# Sequence changes at the interface between a minibinder and an abasic site processing protein

The starting design was a 63-residue minibinder, modelled against an abasic site processing protein from Alphaproteobacteria.

Target sequence: MCSRYTLSAPPDAVRAFFAYREQPNFPARYNIAPTQPVPVVIRGDDGSPQFVLMRWGFIPAYVKGDERPPVLINARSETVAEKPAFRAAFKRRRCLLPADGFYEWTGPKGAKRPFLLDRLDGGLFGFAGIWECWQDRKNGGEIDTVAILTCGANTVVGRLHDRMPVILQPEQFETWLGGEETDLGDASA

Starting binder sequence: MEFEFEEIYLSANEPFPEEIAELLAEGQVLVIRELDENGEIQRIHFLVFSPDTKKAYHIIVDQ

Here is the predicted structure of the unmutated complex.
């Protein structure tokens, strides 16, 4: 389970890498955690990348009237297209989460050790994500919520943990954000 | 599509073998930094693939 990550690059470097027009100001973050607001890049109305903030902790649209809605931080890429919780978002509400590192914990219960995974060159990457606007009818208002897609870990990460986030390269961003039917295979890679 | 897998253990001052150094220089390599109880790096793990030779290397560098 991917449950902590970093985004320490300066805001202008993130903006240049993901090509959005907004100029948000945000500090370096070395321990981004579930339920916190996180930077997210979506396909804007004009088809160009758009910066937004969303809560990391996806709530399915069908959840209504619950006092304690589920908080889904990850979605398994192998089943995301079919699961009722995620299917609509996977089809129409894809996004990227800017990041430059993520943590995993492994080991015996009560003795887990942290590992930081990042690029050797210190560079940025994007997690594949899905989002949903959830109506908070008890307290009023709307909440945009996001989950990070996961896949099976490669051989090295698999010695530490069985899952890893789906990491996309810049050449995959437009295809992923577009959500076209032919892009499902490319995005799962 | 099977890769021949090899583990390589290095101390912090040991150079990478030349083939591995060339593969690391080519791209966007994801590394794994093993942290201690104080959050300091104890070991760095590299996973490097050579499709031309069908070899995969897991390099472990002690700090």
């Amino acid at each position: 389970m991917c449950s902590r990550y970093t985004l320490s690059a300066p805001p202008d470097a993130v903006r240049a890498f993901f090509a959005y027009r907004e100029q948000p100001n945000f500090p370096a973050r070395y321990n981004i955690a579930p339920t916190q607001p996180v930077p997210v890049v979506i396909r804007g109305d004009d088809g160009s990348p758009q910066f937004v903030l969303m809560r990391w902790g996806f709530i399915p649209a069908y959840v209504k009237g619950d006092e304690r809605p589920p908080v889904l931080i990850n979605a398994r890429s192998e089943t995301v297209a079919e699961k009722p919780a995620f299917r609509a978002a996977f089809k129409r509400r894809r996004c990227l989460l800017p990041a430059d590192g993520f943590y995993e914990w492994t080991g015996p219960k009560g003795a887990k050790r942290p590992f930081l995974l990042d690029r050797l060159d210190g560079g940025l990457f994007g997690f594949a994500g899905i989002w949903e606007c959830w109506q908070d009818r008890k307290n009023g208002g709307e909440i945009d919520t996001v989950a990070i897609l996961t896949c099976g870990a490669n051989t090295v990460v698999g010695r530490l943990h069985d899952r890893m986030p789906v990491i996309l390269q810049p050449e995959q961003f437009e295809t992923w954000l577009g959500g076209e039917e032919t892009d499902l295979g490319d995005a799962s890679a | 599509m099977e890769f021949e897998f090899e583990e390589i253990y290095l101390s912090a001052n040991e150079p990478f073998p030349e083939e591995i150094a060339e593969l690391l220089a080519e791209g966007q390599v994801l590394v794994i930094r093993e942290l201690d109880e104080n959050g300091e790096i104890q070991r760095i793990h590299f996973l490097v693939f050579s499709p031309d030779t069908k070899k995969a290397y897991h390099i472990i560098v002690d700090q």

The binder's second strand lay alongside a target strand, with Val31, Arg33 and Leu35 forming backbone hydrogen bonds to target Asp118, Leu116 and Pro114, respectively. Binder side chains reached target Arg113 at one end of this pairing, Leu120 at the other, and a nearby helix bearing Val156 and Arg159. Throughout, residues numbered above 100 belong to the target and the rest to the binder.

All structures, and the effect of every mutation, were predicted computationally rather than measured. Each mutant was built on the best design so far, termed the template.

## 1. Val31Arg/Glu34Asp

Binder Val31 rested against target Asp118 and Leu120, while Glu34 formed a salt bridge with Arg113 and touched Phe115. In simulations of the complex, the mutant was predicted to bind less favorably than the template. It could not be placed reliably, but arginine may have been too bulky beside Leu120, or aspartate too short to reach Arg113.

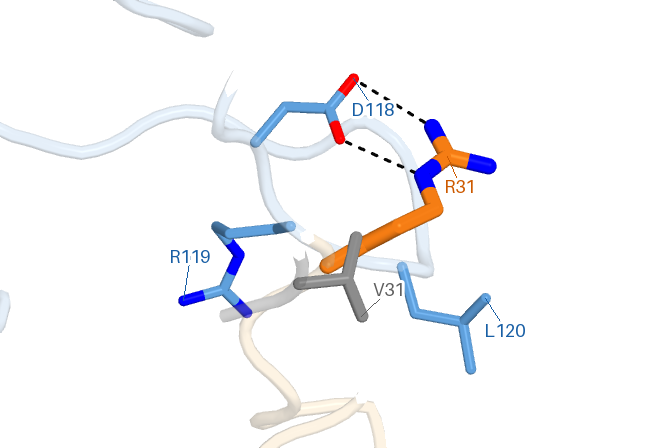
Val31Arg beside target Asp118, Arg119 and Leu120, with the old side chain in gray, the new one in orange and target residues in blue. Here and below, any dashes link polar atoms that lie close in one sampled model; the text follows the consensus of the predictions, so the two can differ.

## 2. Arg33Tyr/Arg43Ser

Binder Arg33 lay across target Leu116 and formed a salt bridge with Asp118, whereas Arg43 sat near the like charge of Arg113. Together, the mutations hurt predicted binding. No dependable structure emerged, though losing the salt bridge plausibly outweighed any relief from repulsion.

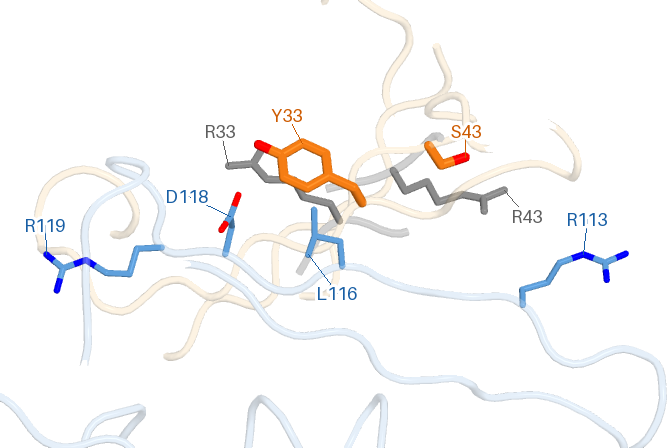
Arg33Tyr/Arg43Ser with target Arg113, Leu116 and Asp118.

## 3. Arg33Met/Glu34Gln

Binder Arg33 and Glu34 paired with the opposite charges of target Asp118 and Arg113. The modelled interaction lost strength against the template, and its geometry was uncertain. Both replacements were long but neutral, suggesting that charge mattered at one or both positions.

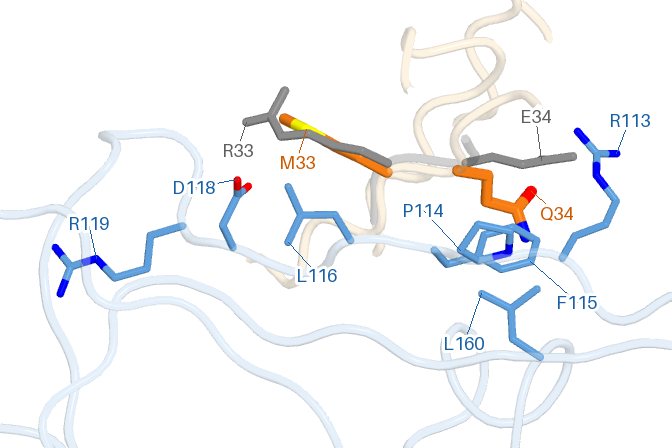
Arg33Met/Glu34Gln laid onto the template's pose, near target Arg113, Phe115, Leu116 and Asp118.

## 4. Leu35Met/Gln42Glu

Binder Leu35 contacted target Tyr103 and Pro114, and Gln42, on the third strand, only grazed Arg113. The mutant was predicted to bind about as favorably as the template, which was retained. Met35 kept the backbone bond and the Tyr103 contact but shifted its packing from Pro114 to Leu116, while Glu42 gained a salt bridge to Arg113. These effects may have been small or may have cancelled.

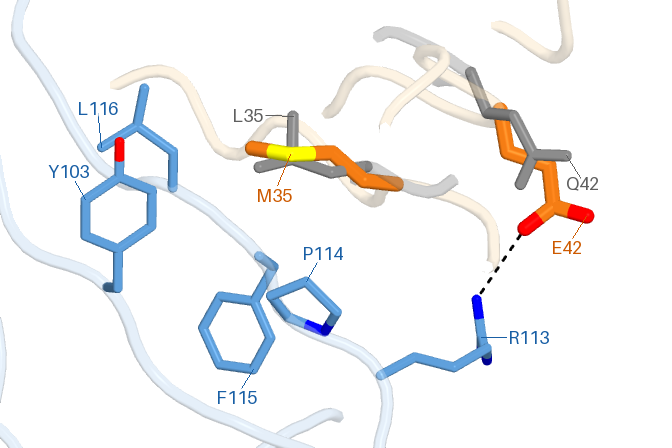
Leu35Met/Gln42Glu among target Tyr103, Arg113, Pro114 and Leu116.

## 5. Arg33Phe/Leu47Tyr

Binder Arg33 engaged target Leu116 and Asp118, and Leu47, on the third strand, met Val156. This pair of mutations was predicted to impair binding. Without a trustworthy model of the complex, the lost charge and crowding by tyrosine both remained possible causes.

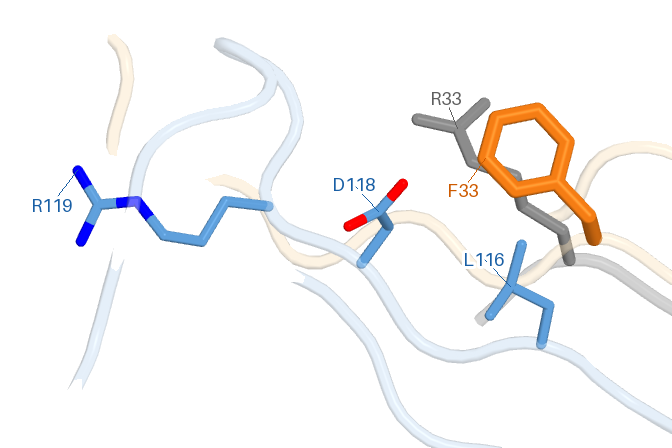
Arg33Phe near target Leu116, Asp118 and Arg119.

## 6. Val31Ala/Phe46Ile

Binder Val31 and Phe46, on neighboring strands, both leaned on target Leu120, and Val31 also touched Asp118. The computed interaction gained strength, and the mutant became the template. Both smaller residues still reached Leu120, and Ala31 kept its backbone bond to Asp118. Elsewhere, binder Leu30 gained contact with Val156, and Glu7 lost a salt bridge to Arg159. Reduced bulk may have let the sheet settle more comfortably, although neither mutation was tested alone.

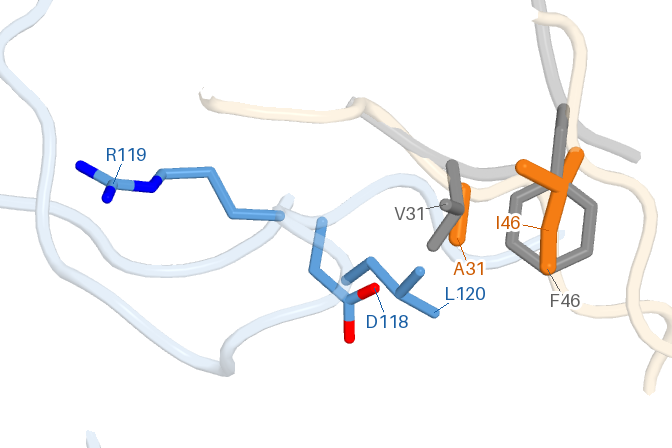
Val31Ala/Phe46Ile beside target Asp118, Arg119 and Leu120.

## 7. Ile32Ala/His58Tyr

Binder Ile32 occupied a hydrophobic patch formed by target Phe115, Leu117, Val156 and Leu160, while His58, on the fourth strand, hydrogen-bonded to Arg159. In simulations, the mutant was predicted to bind far more favorably, and both mutations were carried forward.

Ala32 touched only Val156, and Tyr58 lay against Arg159. Binder His45 now met Phe115, Leu30 exchanged Leu117 and Val156 for Arg119, and Val29 stopped packing against Leu120. The contacts alone did not explain so large a gain. Alanine may have eased the fit between the chains, and tyrosine may have offered arginine a broader aromatic face.

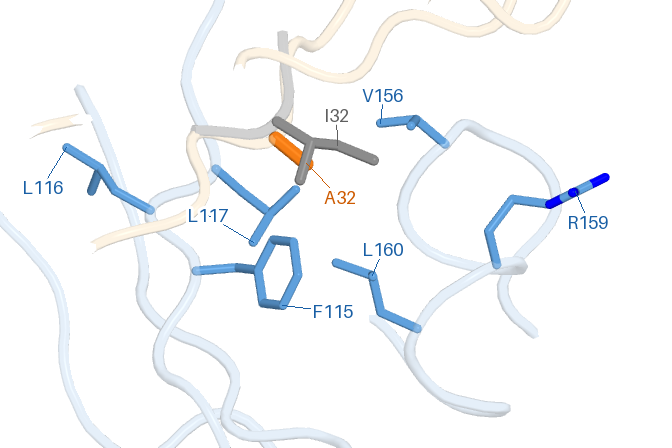
Ile32Ala facing target Phe115, Leu117, Val156 and Leu160.

## 8. Leu24Phe/Phe49Tyr

Leu24, in the binder's helix, touched target Leu120, whereas Phe49 had no consistent partner on the target. The substitutions weakened predicted binding and were discarded. Phe24 still met Leu120, Tyr49 remained unengaged, and Val29 regained its packing against Leu120, so the contacts offered no clear explanation.

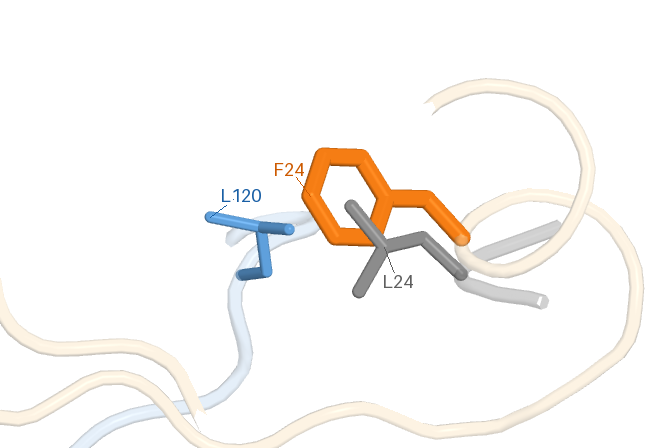
Leu24Phe next to target Leu120.

## 9. Ala32Val/Tyr58His

Binder Ala32 and Tyr58 met the target helix at Val156 and Arg159, respectively. The modelled interaction lost a great deal of strength against the template. Val32 reached Phe115, Leu117 and Leu160, and His58 hydrogen-bonded to Arg159. However, binder Leu30 lost Arg119, His45 lost Phe115, and Leu35 lost a backbone hydrogen bond to Arg113. Valine may have propped the chains apart, though its effect could not be separated from that of removing tyrosine.

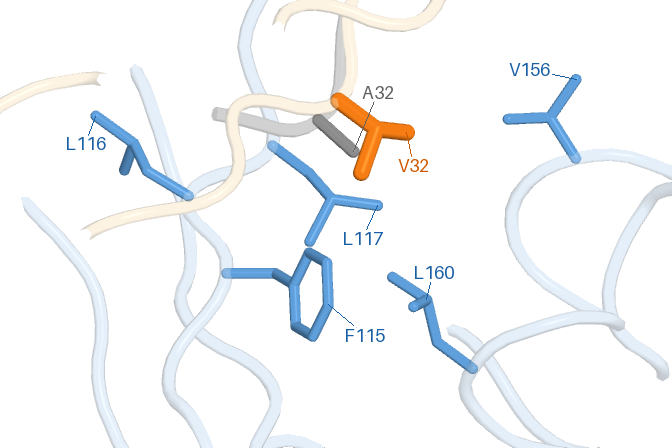
Ala32Val with target Phe115, Leu117, Val156 and Leu160.

## 10. Ala31Val/Tyr58His

Binder Ala31 touched target Leu120 and bonded to the Asp118 backbone, while Tyr58 rested on Arg159. The mutant's computed binding was less favorable than the template's. Val31 added packing against Asp118, and His58 a hydrogen bond to Arg159, but binder Ile46 lost Leu120 and Leu30 moved from Arg119 to Phe102. Extra bulk may again have displaced neighboring contacts, or the missing tyrosine may have been responsible.

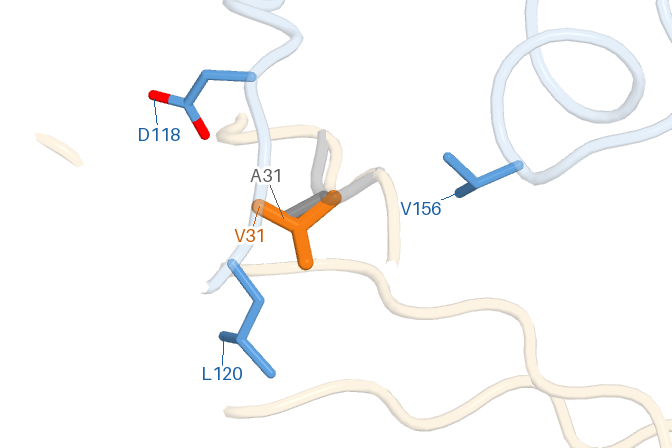
Ala31Val near target Asp118, Leu120 and Val156.

## 11. Arg33Ala/Leu47Phe

Binder Arg33 still held its salt bridge to target Asp118, and Leu47 contacted Thr155 and Val156. Changing both severely hurt predicted binding and left no reliable pose. Every mutant lacking Arg33 had fared worse, which implicated the salt bridge, although each carried a second mutation.

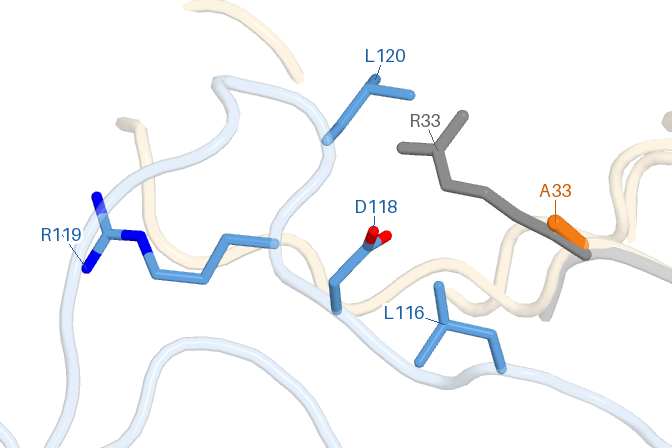
Arg33Ala beside target Leu116, Asp118 and Leu120.

## 12. Leu30Glu/Ala31Met

Binder Leu30 lay against target Asp118 and Arg119, and Ala31 against Leu120. The computed interaction was far weaker than the template's, and the binder's placement was unresolved. Glutamate may have been repelled by Asp118, or methionine may have overfilled the space beside the paired backbones.

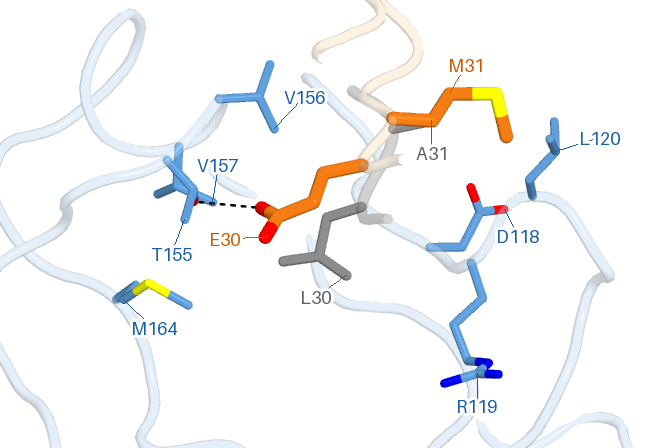
Leu30Glu/Ala31Met among target Asp118, Arg119, Leu120 and Val156.

## 13. Ala31Met/Leu35Glu

Binder Ala31 and Leu35 bonded to the target backbone at Asp118 and Pro114, with Leu35 also covering Tyr103. In simulations, the mutant was predicted to bind far less favorably than the template. Its contacts could not be assigned, but crowding at position 31 and a charge on a largely nonpolar surface were both plausible penalties.

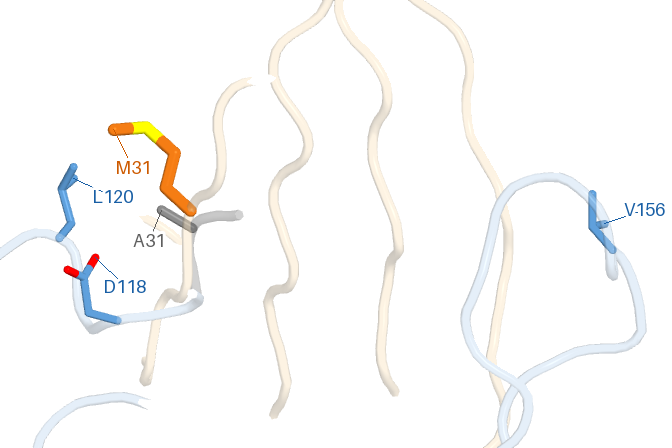
Ala31Met with target Asp118, Leu120 and Val156.

## 14. Leu30Tyr/Ala31Phe

Binder Leu30 and Ala31 together spanned target Asp118 to Leu120. Introducing two aromatic rings greatly impaired predicted binding. No credible arrangement was found, perhaps because the rings kept the strands from approaching closely enough to pair.

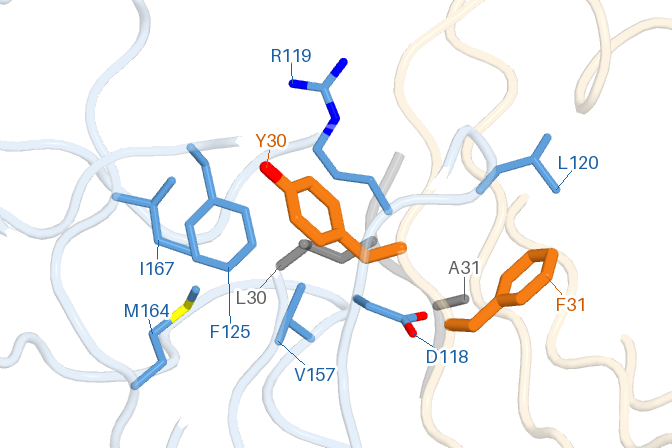
Leu30Tyr/Ala31Phe near target Asp118, Arg119, Leu120 and Ile167.

## 15. Phe5Glu/Phe49Arg

Phe5, on the binder's first strand, only brushed target Arg159, and Phe49 made no lasting contact. The modelled interaction gained strength over the template, and both mutations were kept. Glu5 formed a salt bridge with Arg159, and Arg49 hydrogen-bonded to the backbone of Asn154. Either polar contact could have supplied the gain, since the rings had scarcely engaged the target.

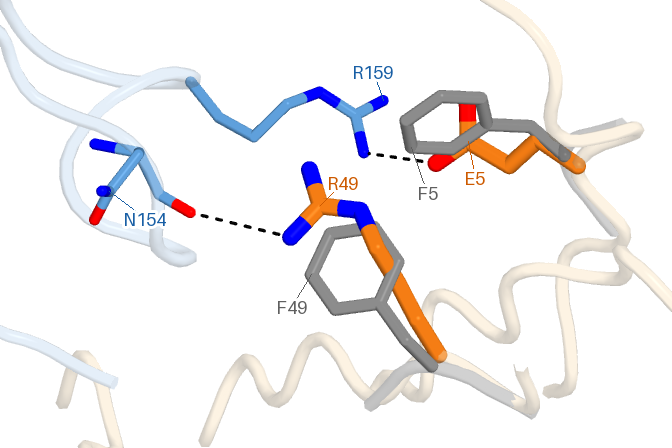
Phe5Glu/Phe49Arg with target Asn154 and Arg159.

## The resulting design and the target's preferences

The best design carried Phe5Glu/Val31Ala/Ile32Ala/Phe46Ile/Phe49Arg/His58Tyr. It was predicted to bind far more favorably than the starting design, through a confidently modelled interface.

Final binder sequence: MEFEEEEIYLSANEPFPEEIAELLAEGQVLAARELDENGEIQRIHILVRSPDTKKAYYIIVDQ

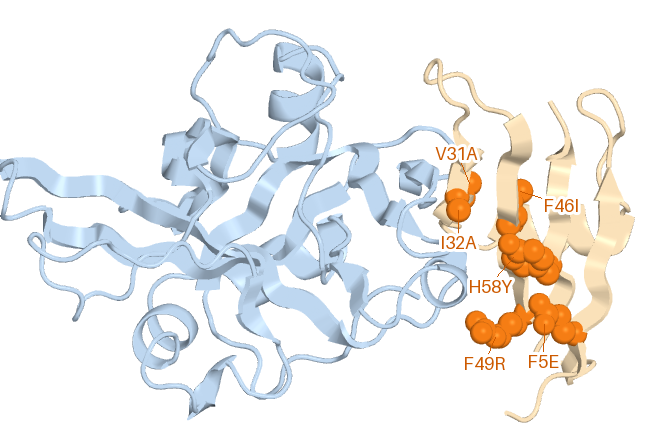
The final complex, with the target in pale blue, the binder in pale orange and side chains that differ from the start as orange spheres.

The predictions favored a binder whose backbone at positions 29, 31, 33 and 35 paired with the target from Leu120 to Pro114. Because mutations came in pairs, individual side-chain preferences remained inferences. Alanine was favored at positions 31 and 32, followed by Arg33 and Glu34 opposite target Asp118 and Arg113. Nonpolar residues flanked this center: Leu30, Ile46 against target Leu120, and leucine or methionine at position 35 against Tyr103. Near the target helix, the preferred design placed Glu5 and Tyr58 on Arg159, and Arg49 at the Asn154 backbone.

The predictions disfavored mutants that enlarged positions 31 or 32, removed Arg33, altered Glu34, put glutamate at 30 or 35, or introduced aromatic rings at 24, 30 or 47. Overall, this target appeared to prefer small side chains at the center of the strand pairing, with complementary charges around them.